# Side-chain changes in a nanobody designed against UPF0102 protein EHLA_0847

The starting design was a 122-residue nanobody (VHH), modelled against a helix and neighbouring loops of UPF0102 protein EHLA_0847 from Eubacteriales. All structures and binding effects described here were computed, so experiments might show something different.

Target sequence: MRRNYGMAAEEAAALFLEEKGIRILERNFRSYHGEIDIIALEKETILIVEVKMRRSKECGTPAEAVNLKKQKRICYTLNYYRMKKQLMDTTAVRFDVIEVDKDLQCHWIKNAFEFQE

Starting design: EVQLVESGGGLVQPGGSLRLSCAASGFTKGFILMGWFRQAPGQEREFVALINNGRNFIDYEDSAKGRFTISRDNAKNTVYLQMNSLKPEDTGVYFCAALQNIPGGNRAYSYWGQGTQVTVSS

Backbone model:
């Protein structure tokens, strides 16, 4: 049941980004130590997007929505992606969150957290 | 200037073993990942193994898992690749690579060694 919810939310987030002209590069990109839900390209910036189901109107800050352990695993997986794809040194990266409610409406939180080593 | 120098390549029979070393010198502060890539003739350079500074995050490409072991000596700024049970398809030039974060973490520099040849043939 939770898997079907997450799949619908992730699909909604991908469509939301595409409707805004943002190109999806990867979905569910994995390393041994983490996963990135969506990797997308907005102009020359790589977006690292975490998709979360929004169940309550009471939300913390974007950093509190993705705990530090998860942030570190995302960042490791990003650096794995960087090396695997041999990205140019000047390629900028940003960490975003898309919150998806029960009606599959998306709330895009840009710059939700900073790089964590 | 940052330099990565590989050693330990050579000719080996199938089933044999090699140990590659990569010594990093210069300004290595901020290195977050080091690892190994390989390139067969006419192919793109592909991932083999990565290890982070803390040595608690390690990744291998699927065919290397169980045969290769990456390790790191932070005091010597050196990364190693122990390659066991070598197969002809492991043949290629093996490159050491390092990823160094730019402050703020939204960009990084990559550094590459010159490569060391590994040939597995009977």
């Amino acid at each position: 049941m939770r898997r079907n919810y997450g799949m619908a939310a992730e699909e909604a987030a991908a469509l939301f980004l595409e409707e805004k002209g943002i190109r999806i590069l990867e979905r569910n990109f994995r390393s041994y130590h983490g996963e990135i839900d969506i990797i997308a390209l907005e102009k020359e910036t790589i977006l690292i997007v975490e998709v979360k189901m929004r169940r309550s109107k009471e939300c913390g800050t974007p950093a509190e929505a993705v705990n530090l352990k998860k942030q570190k695993r995302i960042c490791y997986t990003l650096n794995y992606y960087r090396m695997k794809k041999q990205l140019m040194d000047t390629t900028a990266v940003r960490f975003d969150v898309i919150e998806v409610d029960k009606d599959l409406q998306c709330h895009w939180i840009k710059n939700a957290f900073e790089f964590q080593e | 200037e940052v330099q990565l120098v590989e050693s330990g390549g050579g000719l080996v029979q199938p089933g044999g073993s090699l140990r590659l070393s990569c010594a990093a010198s210069g300004f290595t502060k901020g290195f977050i990942l080091m690892g190994w890539f390989r390139q067969a003739p006419g192919q793109e350079r592909e991932f083999v193994a990565l290890i982070n500074n803390g040595r608690n995050f390690i990744d291998y490409e699927d065919s290397a898992k169980g045969r290769f072991t990456i390790s790191r000596d932070n005091a010597k700024n050196t990364v190693y690749l122990q390659m066991n049970s070598l197969k002809p398809e492991d043949t290629g030039v093996y490159f050491c690579a390092a990823l160094q974060n730019i402050p703020g973490g939204n960009r990084a520099y990559s550094y590459w060694g010159q490569g060391t040849q590994v040939t597995v043939s009977s």

Residues are numbered sequentially along each chain, without an antibody numbering scheme. The binder's Leu33, Phe37, Leu50 and Leu99 gathered around Met83 on the target helix. On one side, CDR2 met target Tyr32, His33, Tyr76 and Tyr80. On the other, CDR3 reached target Arg82, Asp89, Val93 and Phe115, while the binder's framework residues Arg45 and Trp112 engaged target Gln86. This design was the first baseline.

## 1. A97L

The A97L change in CDR3 was predicted to be severely damaging. Binder Ala97 had only grazed target Met83, and with leucine the complex could not be modelled reliably. The larger, branched side chain may have lacked room there. Alanine was retained.

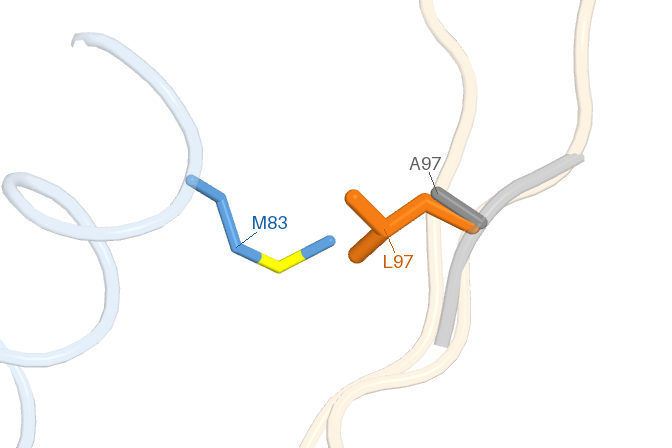
A97L beside target Met83, with the variant laid onto the earlier design's pose (old side chain gray, new one orange, target residues blue). In every panel, a dashed line is a polar contact in that particular model; a bond that most other predictions lack is treated as absent in the text.

## 2. S110I

Predicted affinity increased with S110I in CDR3. Binder Ser110 had hydrogen-bonded to target Asp89 through both backbone and side chain. Isoleucine gave up those bonds and rested against target Met83 and Gln86, while binder Asn101 gained a hydrogen bond to target Asn79. Covering the methionine may have been worth more than polar bonds for which water competes. This variant became the baseline.

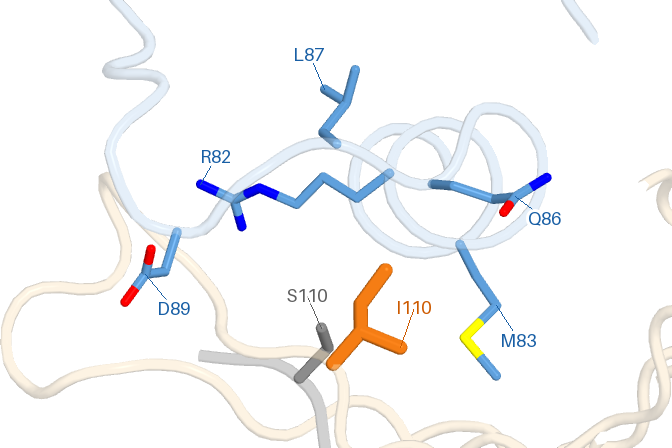
S110I among target Arg82, Met83, Gln86, Leu87 and Asp89.

## 3. G35Y

G35Y, in CDR1, gave a much poorer predicted binder and was discarded. Tyrosine pressed against target Met83, which glycine had scarcely reached. Although new contacts appeared elsewhere, binder Leu33 lost target Asn79 and Met83, and binder Arg45 lost its backbone hydrogen bond to target Gln86. The ring apparently made its own contact by displacing others.

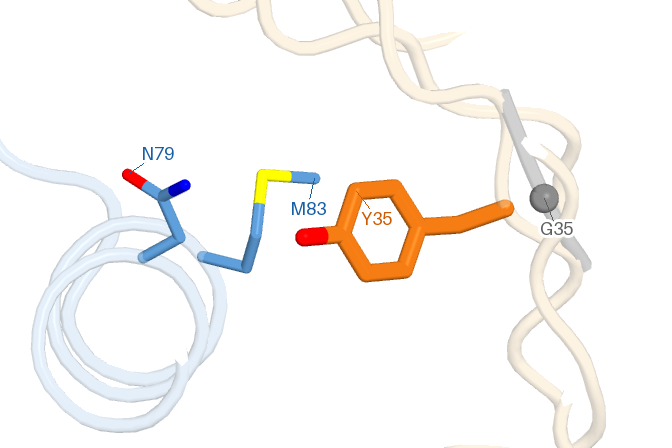
G35Y near target Asn79 and Met83, with the old binder laid onto the new pose.

## 4. A108E

The CDR3 change A108E was expected to hurt binding greatly. Binder Ala108 had lain against target Arg82. Glutamate formed a salt bridge with that arginine and also reached target Asn79 and Phe115, while binder Phe57 lost contact with target Tyr76. The added contacts did not explain the result, though the cost of stripping water from a carboxylate may have outweighed them. Alanine stayed.

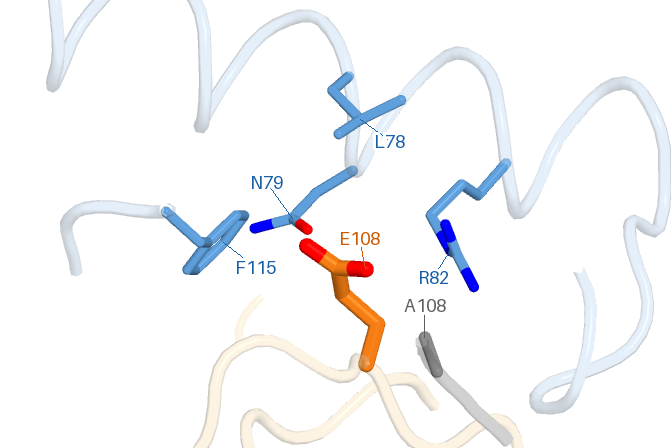
A108E with target Leu78, Asn79, Arg82 and Phe115.

## 5. L99V

With L99V in CDR3, predicted affinity decreased. Binder Leu99 had spanned target Asn79, Arg82 and Met83, but the shorter valine missed Arg82. The hydrogen bonds between binder Arg45 and target Gln86 also disappeared. Leucine was kept, and its reach probably helped seat the binder along the helix.

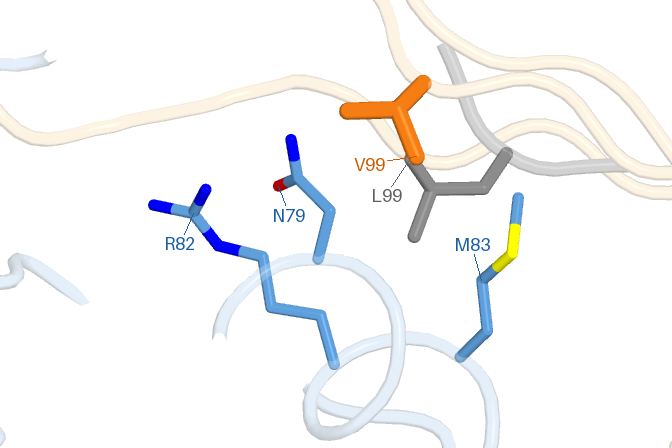
L99V facing target Asn79, Arg82 and Met83.

## 6. G35M

G35M in CDR1 caused a large fall in predicted affinity and was dropped. Binder Gly35 had lain just within reach of target Met83, whereas the variant had no dependable placement on the target. As with tyrosine, crowding was a plausible cause, despite methionine's flexibility.

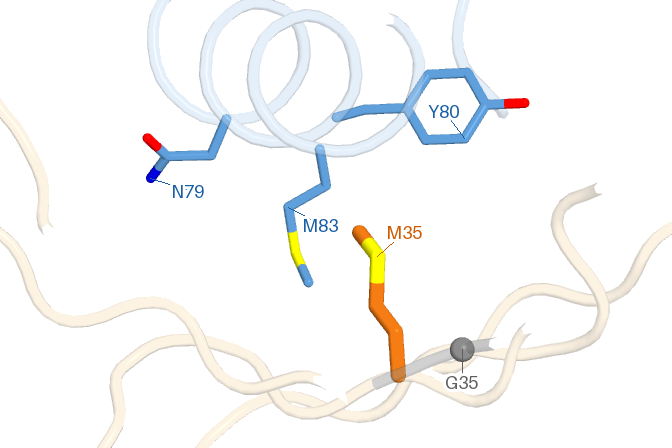
G35M near target Asn79, Tyr80 and Met83.

## 7. I110T

I110T was predicted to be tolerated, with no clear gain or loss. This CDR3 position exchanged its contacts with target Met83 and Gln86 for a backbone hydrogen bond to target Asp89, so covering the methionine was evidently not the only workable arrangement. Threonine and isoleucine both branch at the beta carbon, a shape that serine lacks and that may have suited the local backbone. The baseline kept isoleucine.

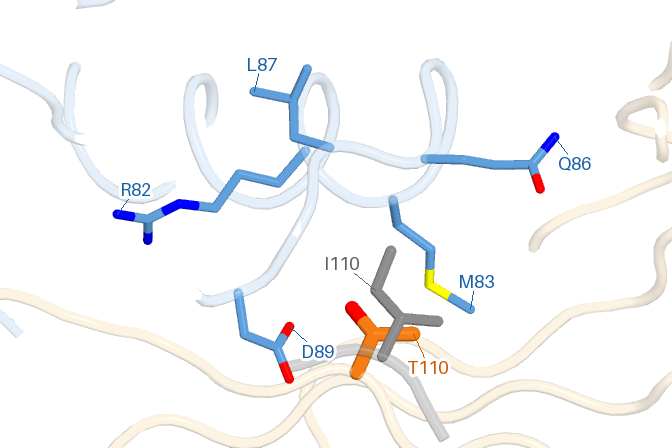
I110T among target Arg82, Met83, Gln86, Leu87 and Asp89.

## 8. R107E

R107E, a charge reversal in CDR3, left predicted affinity about the same. Binder Arg107 had run alongside target Thr90, Thr91 and Ala92, while glutamate only brushed target Arg82 and Asp89. Neither the positive charge nor its contacts seemed to contribute much. The change was not adopted.

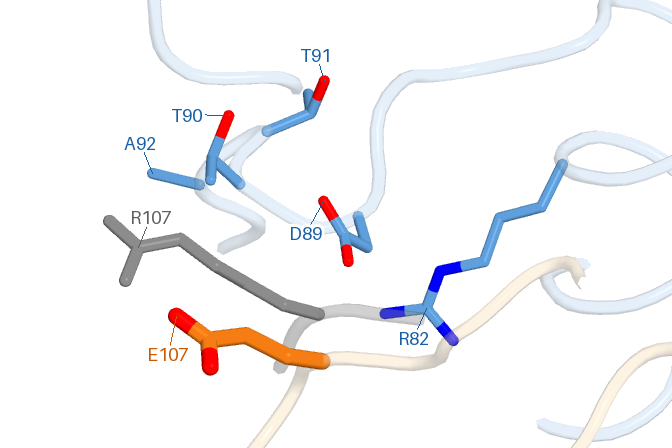
R107E near target Arg82 and the stretch from Asp89 to Ala92.

## 9. R107T

R107T was expected neither to help nor to hurt. Threonine replaced the arginine's contacts with a hydrogen bond to the backbone of target Asp89. Similar results for positive, negative and neutral side chains suggested a permissive position, and the baseline retained Arg107.

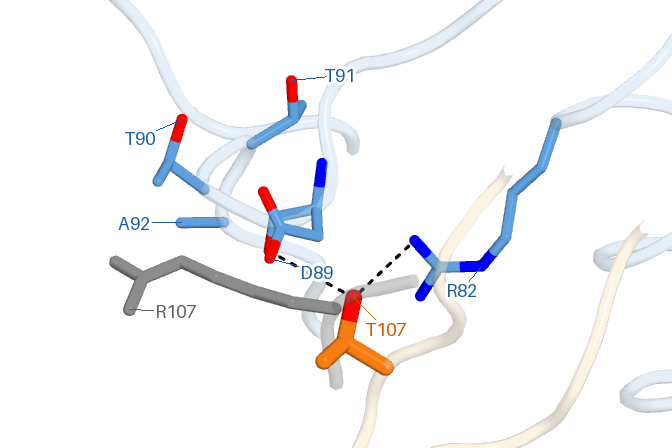
R107T with target Arg82, Asp89, Thr90, Thr91 and Ala92.

## 10. G105R

The CDR3 variant G105R was about as good a predicted binder as the baseline, which stayed in place. The glycine's backbone hydrogen bond to target Arg82 was lost, and arginine made only glancing contact with target Phe115. New contacts from binder Asn101 to target Glu117 and from binder Asn106 to target Phe115 may have compensated.

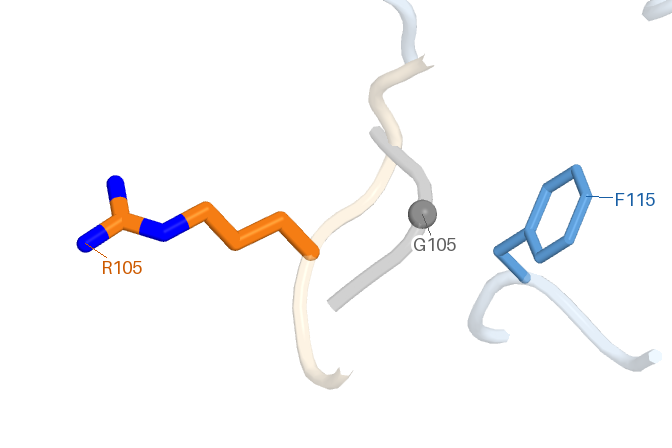
G105R beside target Phe115.

## 11. L99R

L99R was predicted to be highly damaging and was rejected. Leucine had fitted against target Asn79, Arg82 and Met83, but the arginine variant yielded no trustworthy bound structure. A long, positive side chain was probably ill suited to a site bordered by the target's nonpolar Met83 and positive Arg82.

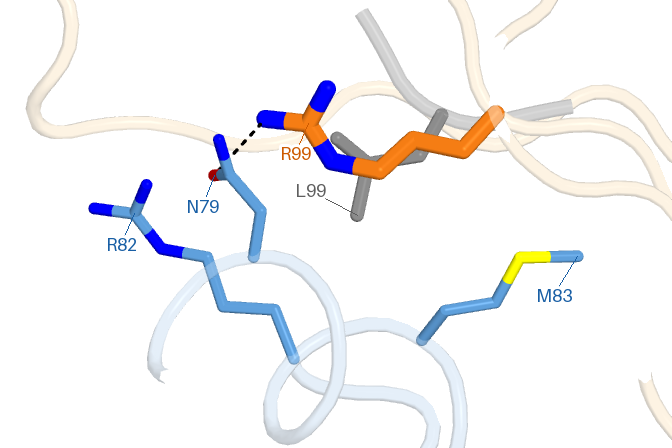
L99R with target Asn79, Arg82 and Met83.

## 12. N52D

N52D in CDR2 produced a better predicted binder. Binder Asn52 had hydrogen-bonded to target Tyr76. Aspartate kept that bond and nestled against the tyrosine, and binder Asn56 gained contact with target Tyr32. A carboxylate is a good acceptor for a tyrosine hydroxyl, although the benefit could also have come from how the loop settled. N52D joined S110I in the baseline.

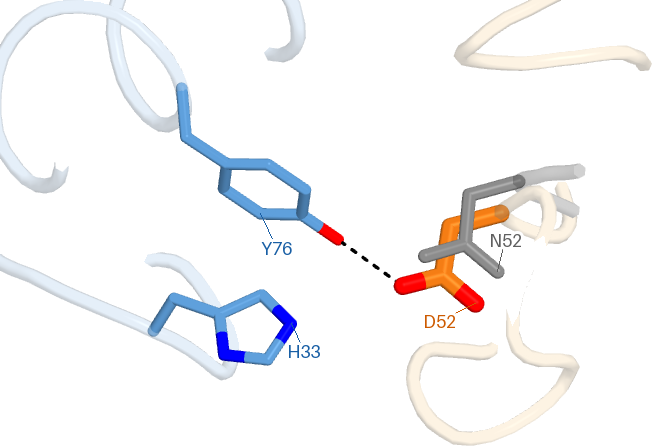
N52D beside target His33 and Tyr76.

## 13. F57S

Predicted affinity was essentially unchanged by F57S in CDR2. Binder Phe57 had contacted target Ser31, Tyr32, Tyr76 and Tyr80. Serine still touched target Tyr32 and hydrogen-bonded to the other two tyrosines, while binder Asp59 lost its hold on target Tyr80. Tyrosine offers both a ring and a hydroxyl, which may explain why polar bonds could replace aromatic contact. Phenylalanine was retained.

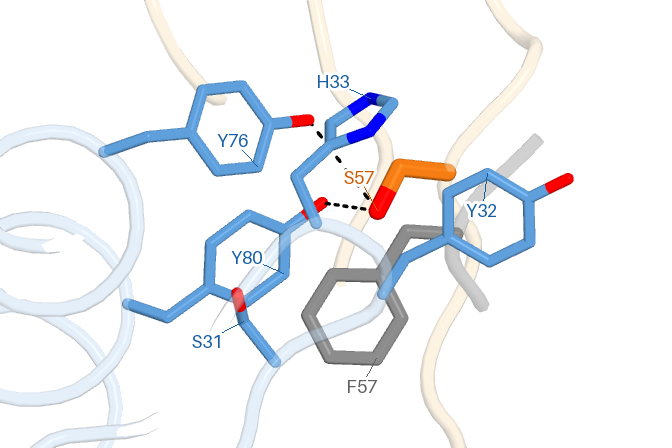
F57S among target Ser31, Tyr32, His33, Tyr76 and Tyr80.

## 14. I110W

I110W was expected to hurt binding. Tryptophan kept isoleucine's contacts with target Met83 and Gln86, added target Arg82 and Asp89, and hydrogen-bonded to the backbone of target Leu87. However, binder Tyr109 lost target Asp89, and binder Trp112 lost target Gln86. The bulky indole seemed to gain at its neighbours' expense, and the variant was set aside.

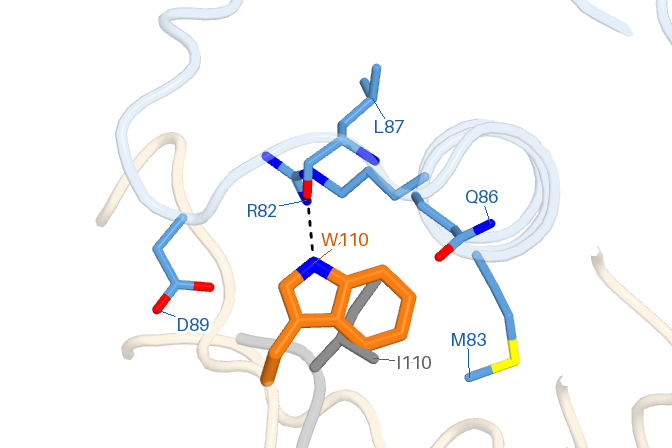
I110W with target Arg82, Met83, Gln86, Leu87 and Asp89.

## 15. I110F

The I110F variant was a poorer predicted binder. Phenylalanine met target Met83 and Gln86 as isoleucine had, but binder Leu99, Asn106 and Tyr109 parted from target Met83, Phe95 and Asp89, respectively. An aromatic ring again appeared to disturb the rest of CDR3, and isoleucine stayed.

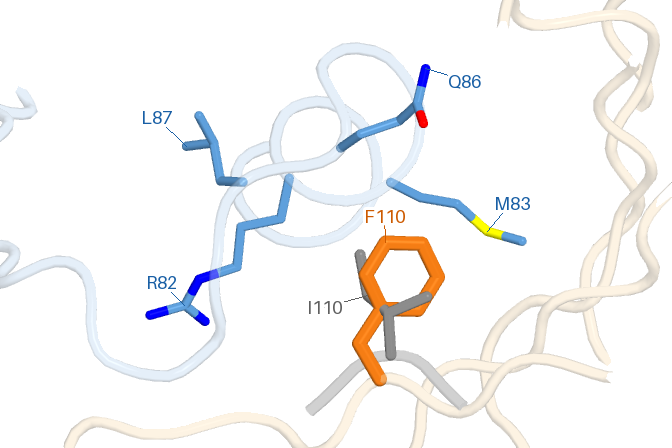
I110F near target Arg82, Met83, Gln86 and Leu87.

## 16. I110T in the Asp52 background

I110T, now made in the baseline carrying N52D, was again predicted to be neutral. A backbone hydrogen bond to target Asp89 once more replaced the contacts with target Met83 and Gln86. The result supported a preference for compact, beta-branched side chains here, and the baseline was unchanged.

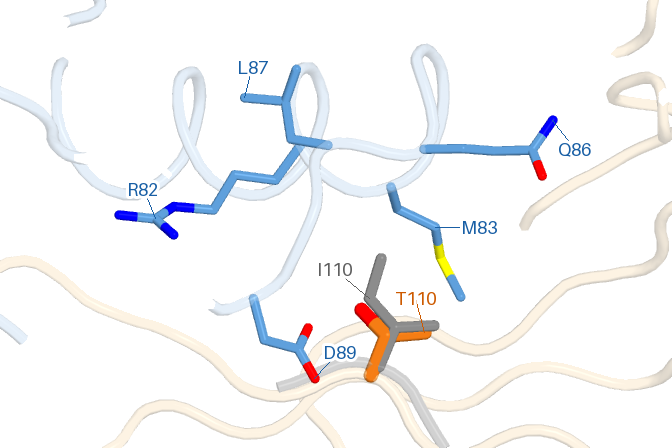
I110T beside target Arg82, Met83, Gln86, Leu87 and Asp89.

## 17. G35R

Predicted affinity decreased sharply with G35R. Glycine had made marginal contact with target Met83, and with arginine no reliable binding arrangement emerged. Aromatic, nonpolar and charged replacements had all fared badly at this CDR1 position, pointing to size as the likely problem. Glycine remained.

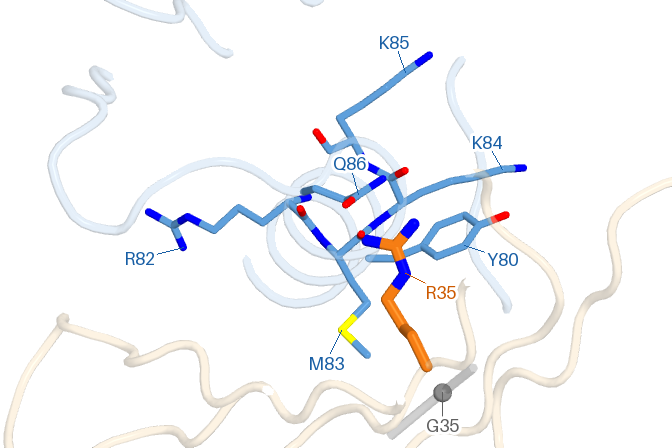
G35R near target Tyr80 and Arg82 to Gln86, with the variant laid onto the earlier design's pose.

## 18. Y109R

Y109R in CDR3 was predicted to be advantageous. Binder Tyr109 had leaned on target Asp89, and arginine preserved that contact while adding a salt bridge. Binder Asn106 also gained a hydrogen bond to target Glu114. Giving the acidic loop residue a positive partner probably accounted for the gain, and the change entered the baseline.

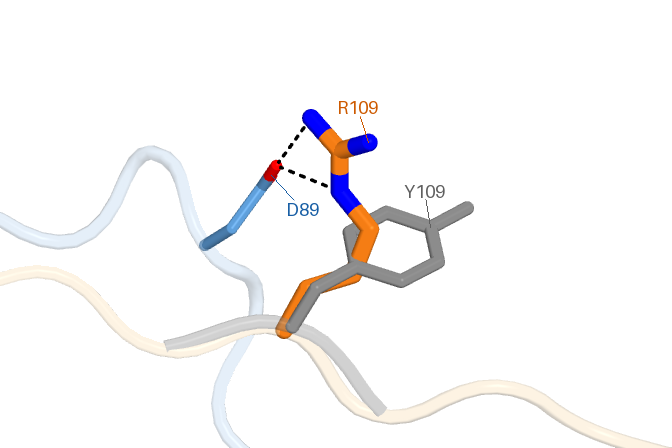
Y109R beside target Asp89.

## 19. D52P

D52P in CDR2 made little difference to predicted affinity and was not carried forward. Proline lost the aspartate's hydrogen bond to target Tyr76 and only skimmed target Tyr76 and Tyr80. Backbone hydrogen bonds appeared from binder Phe57 to target Tyr80 and from binder Gly105 to target Arg82. These may have compensated, and neither a negative charge nor a hydrogen bond seemed essential at this position.

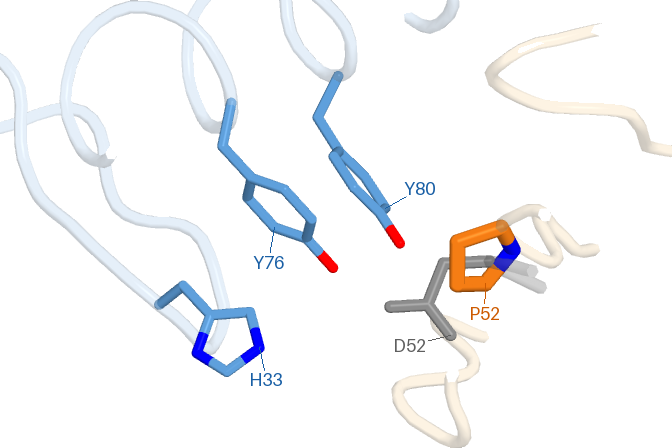
D52P with target His33, Tyr76 and Tyr80.

## The final design

The best design combined N52D+Y109R+S110I. It was a far better predicted binder than the starting design, and its interface was modelled with confidence.

Final sequence: EVQLVESGGGLVQPGGSLRLSCAASGFTKGFILMGWFRQAPGQEREFVALIDNGRNFIDYEDSAKGRFTISRDNAKNTVYLQMNSLKPEDTGVYFCAALQNIPGGNRARIYWGQGTQVTVSS

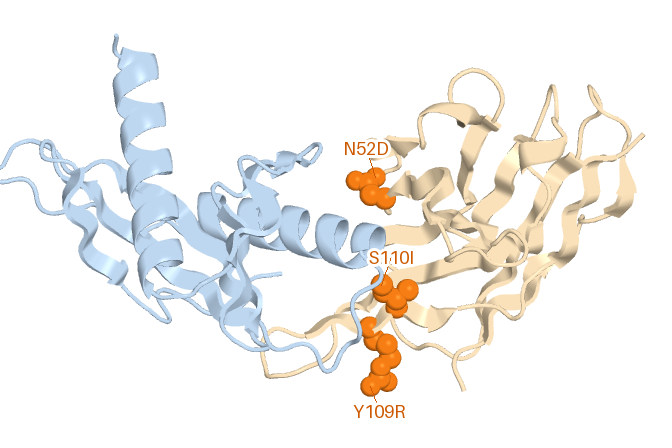
The whole final complex, with the target pale blue, the binder pale orange and the side chains of N52D+Y109R+S110I as orange spheres.

## What this target wants from a binder

The predictions favoured a close, nonpolar fit around target Met83, supplied by binder Leu33, Phe37, Leu50, Ala97, Leu99 and Ile110. Leucine suited binder position 99 better than valine or arginine, and position 110 did best with beta-branched isoleucine or threonine. Binder Arg45 and Trp112 held target Gln86, and binder Asn106 hydrogen-bonded to the target backbone at Val93 and Phe115, although these binder residues were never varied.

Around this core, the predictions favoured arginine at binder position 109, opposite target Asp89. Facing the target's tyrosines, binder position 52 did better with aspartate than asparagine, with proline about equal to aspartate, and position 57 accepted phenylalanine or serine. Binder positions 105 and 107 tolerated the replacements tried.

The predictions argued most strongly against bulky replacements for binder Gly35 and Ala97, arginine at position 99 and glutamate in place of Ala108, and more moderately against aromatic rings at position 110. Overall, they favoured keeping the binder's small residues small where they faced the helix, and placing added charge at the flanks of the interface.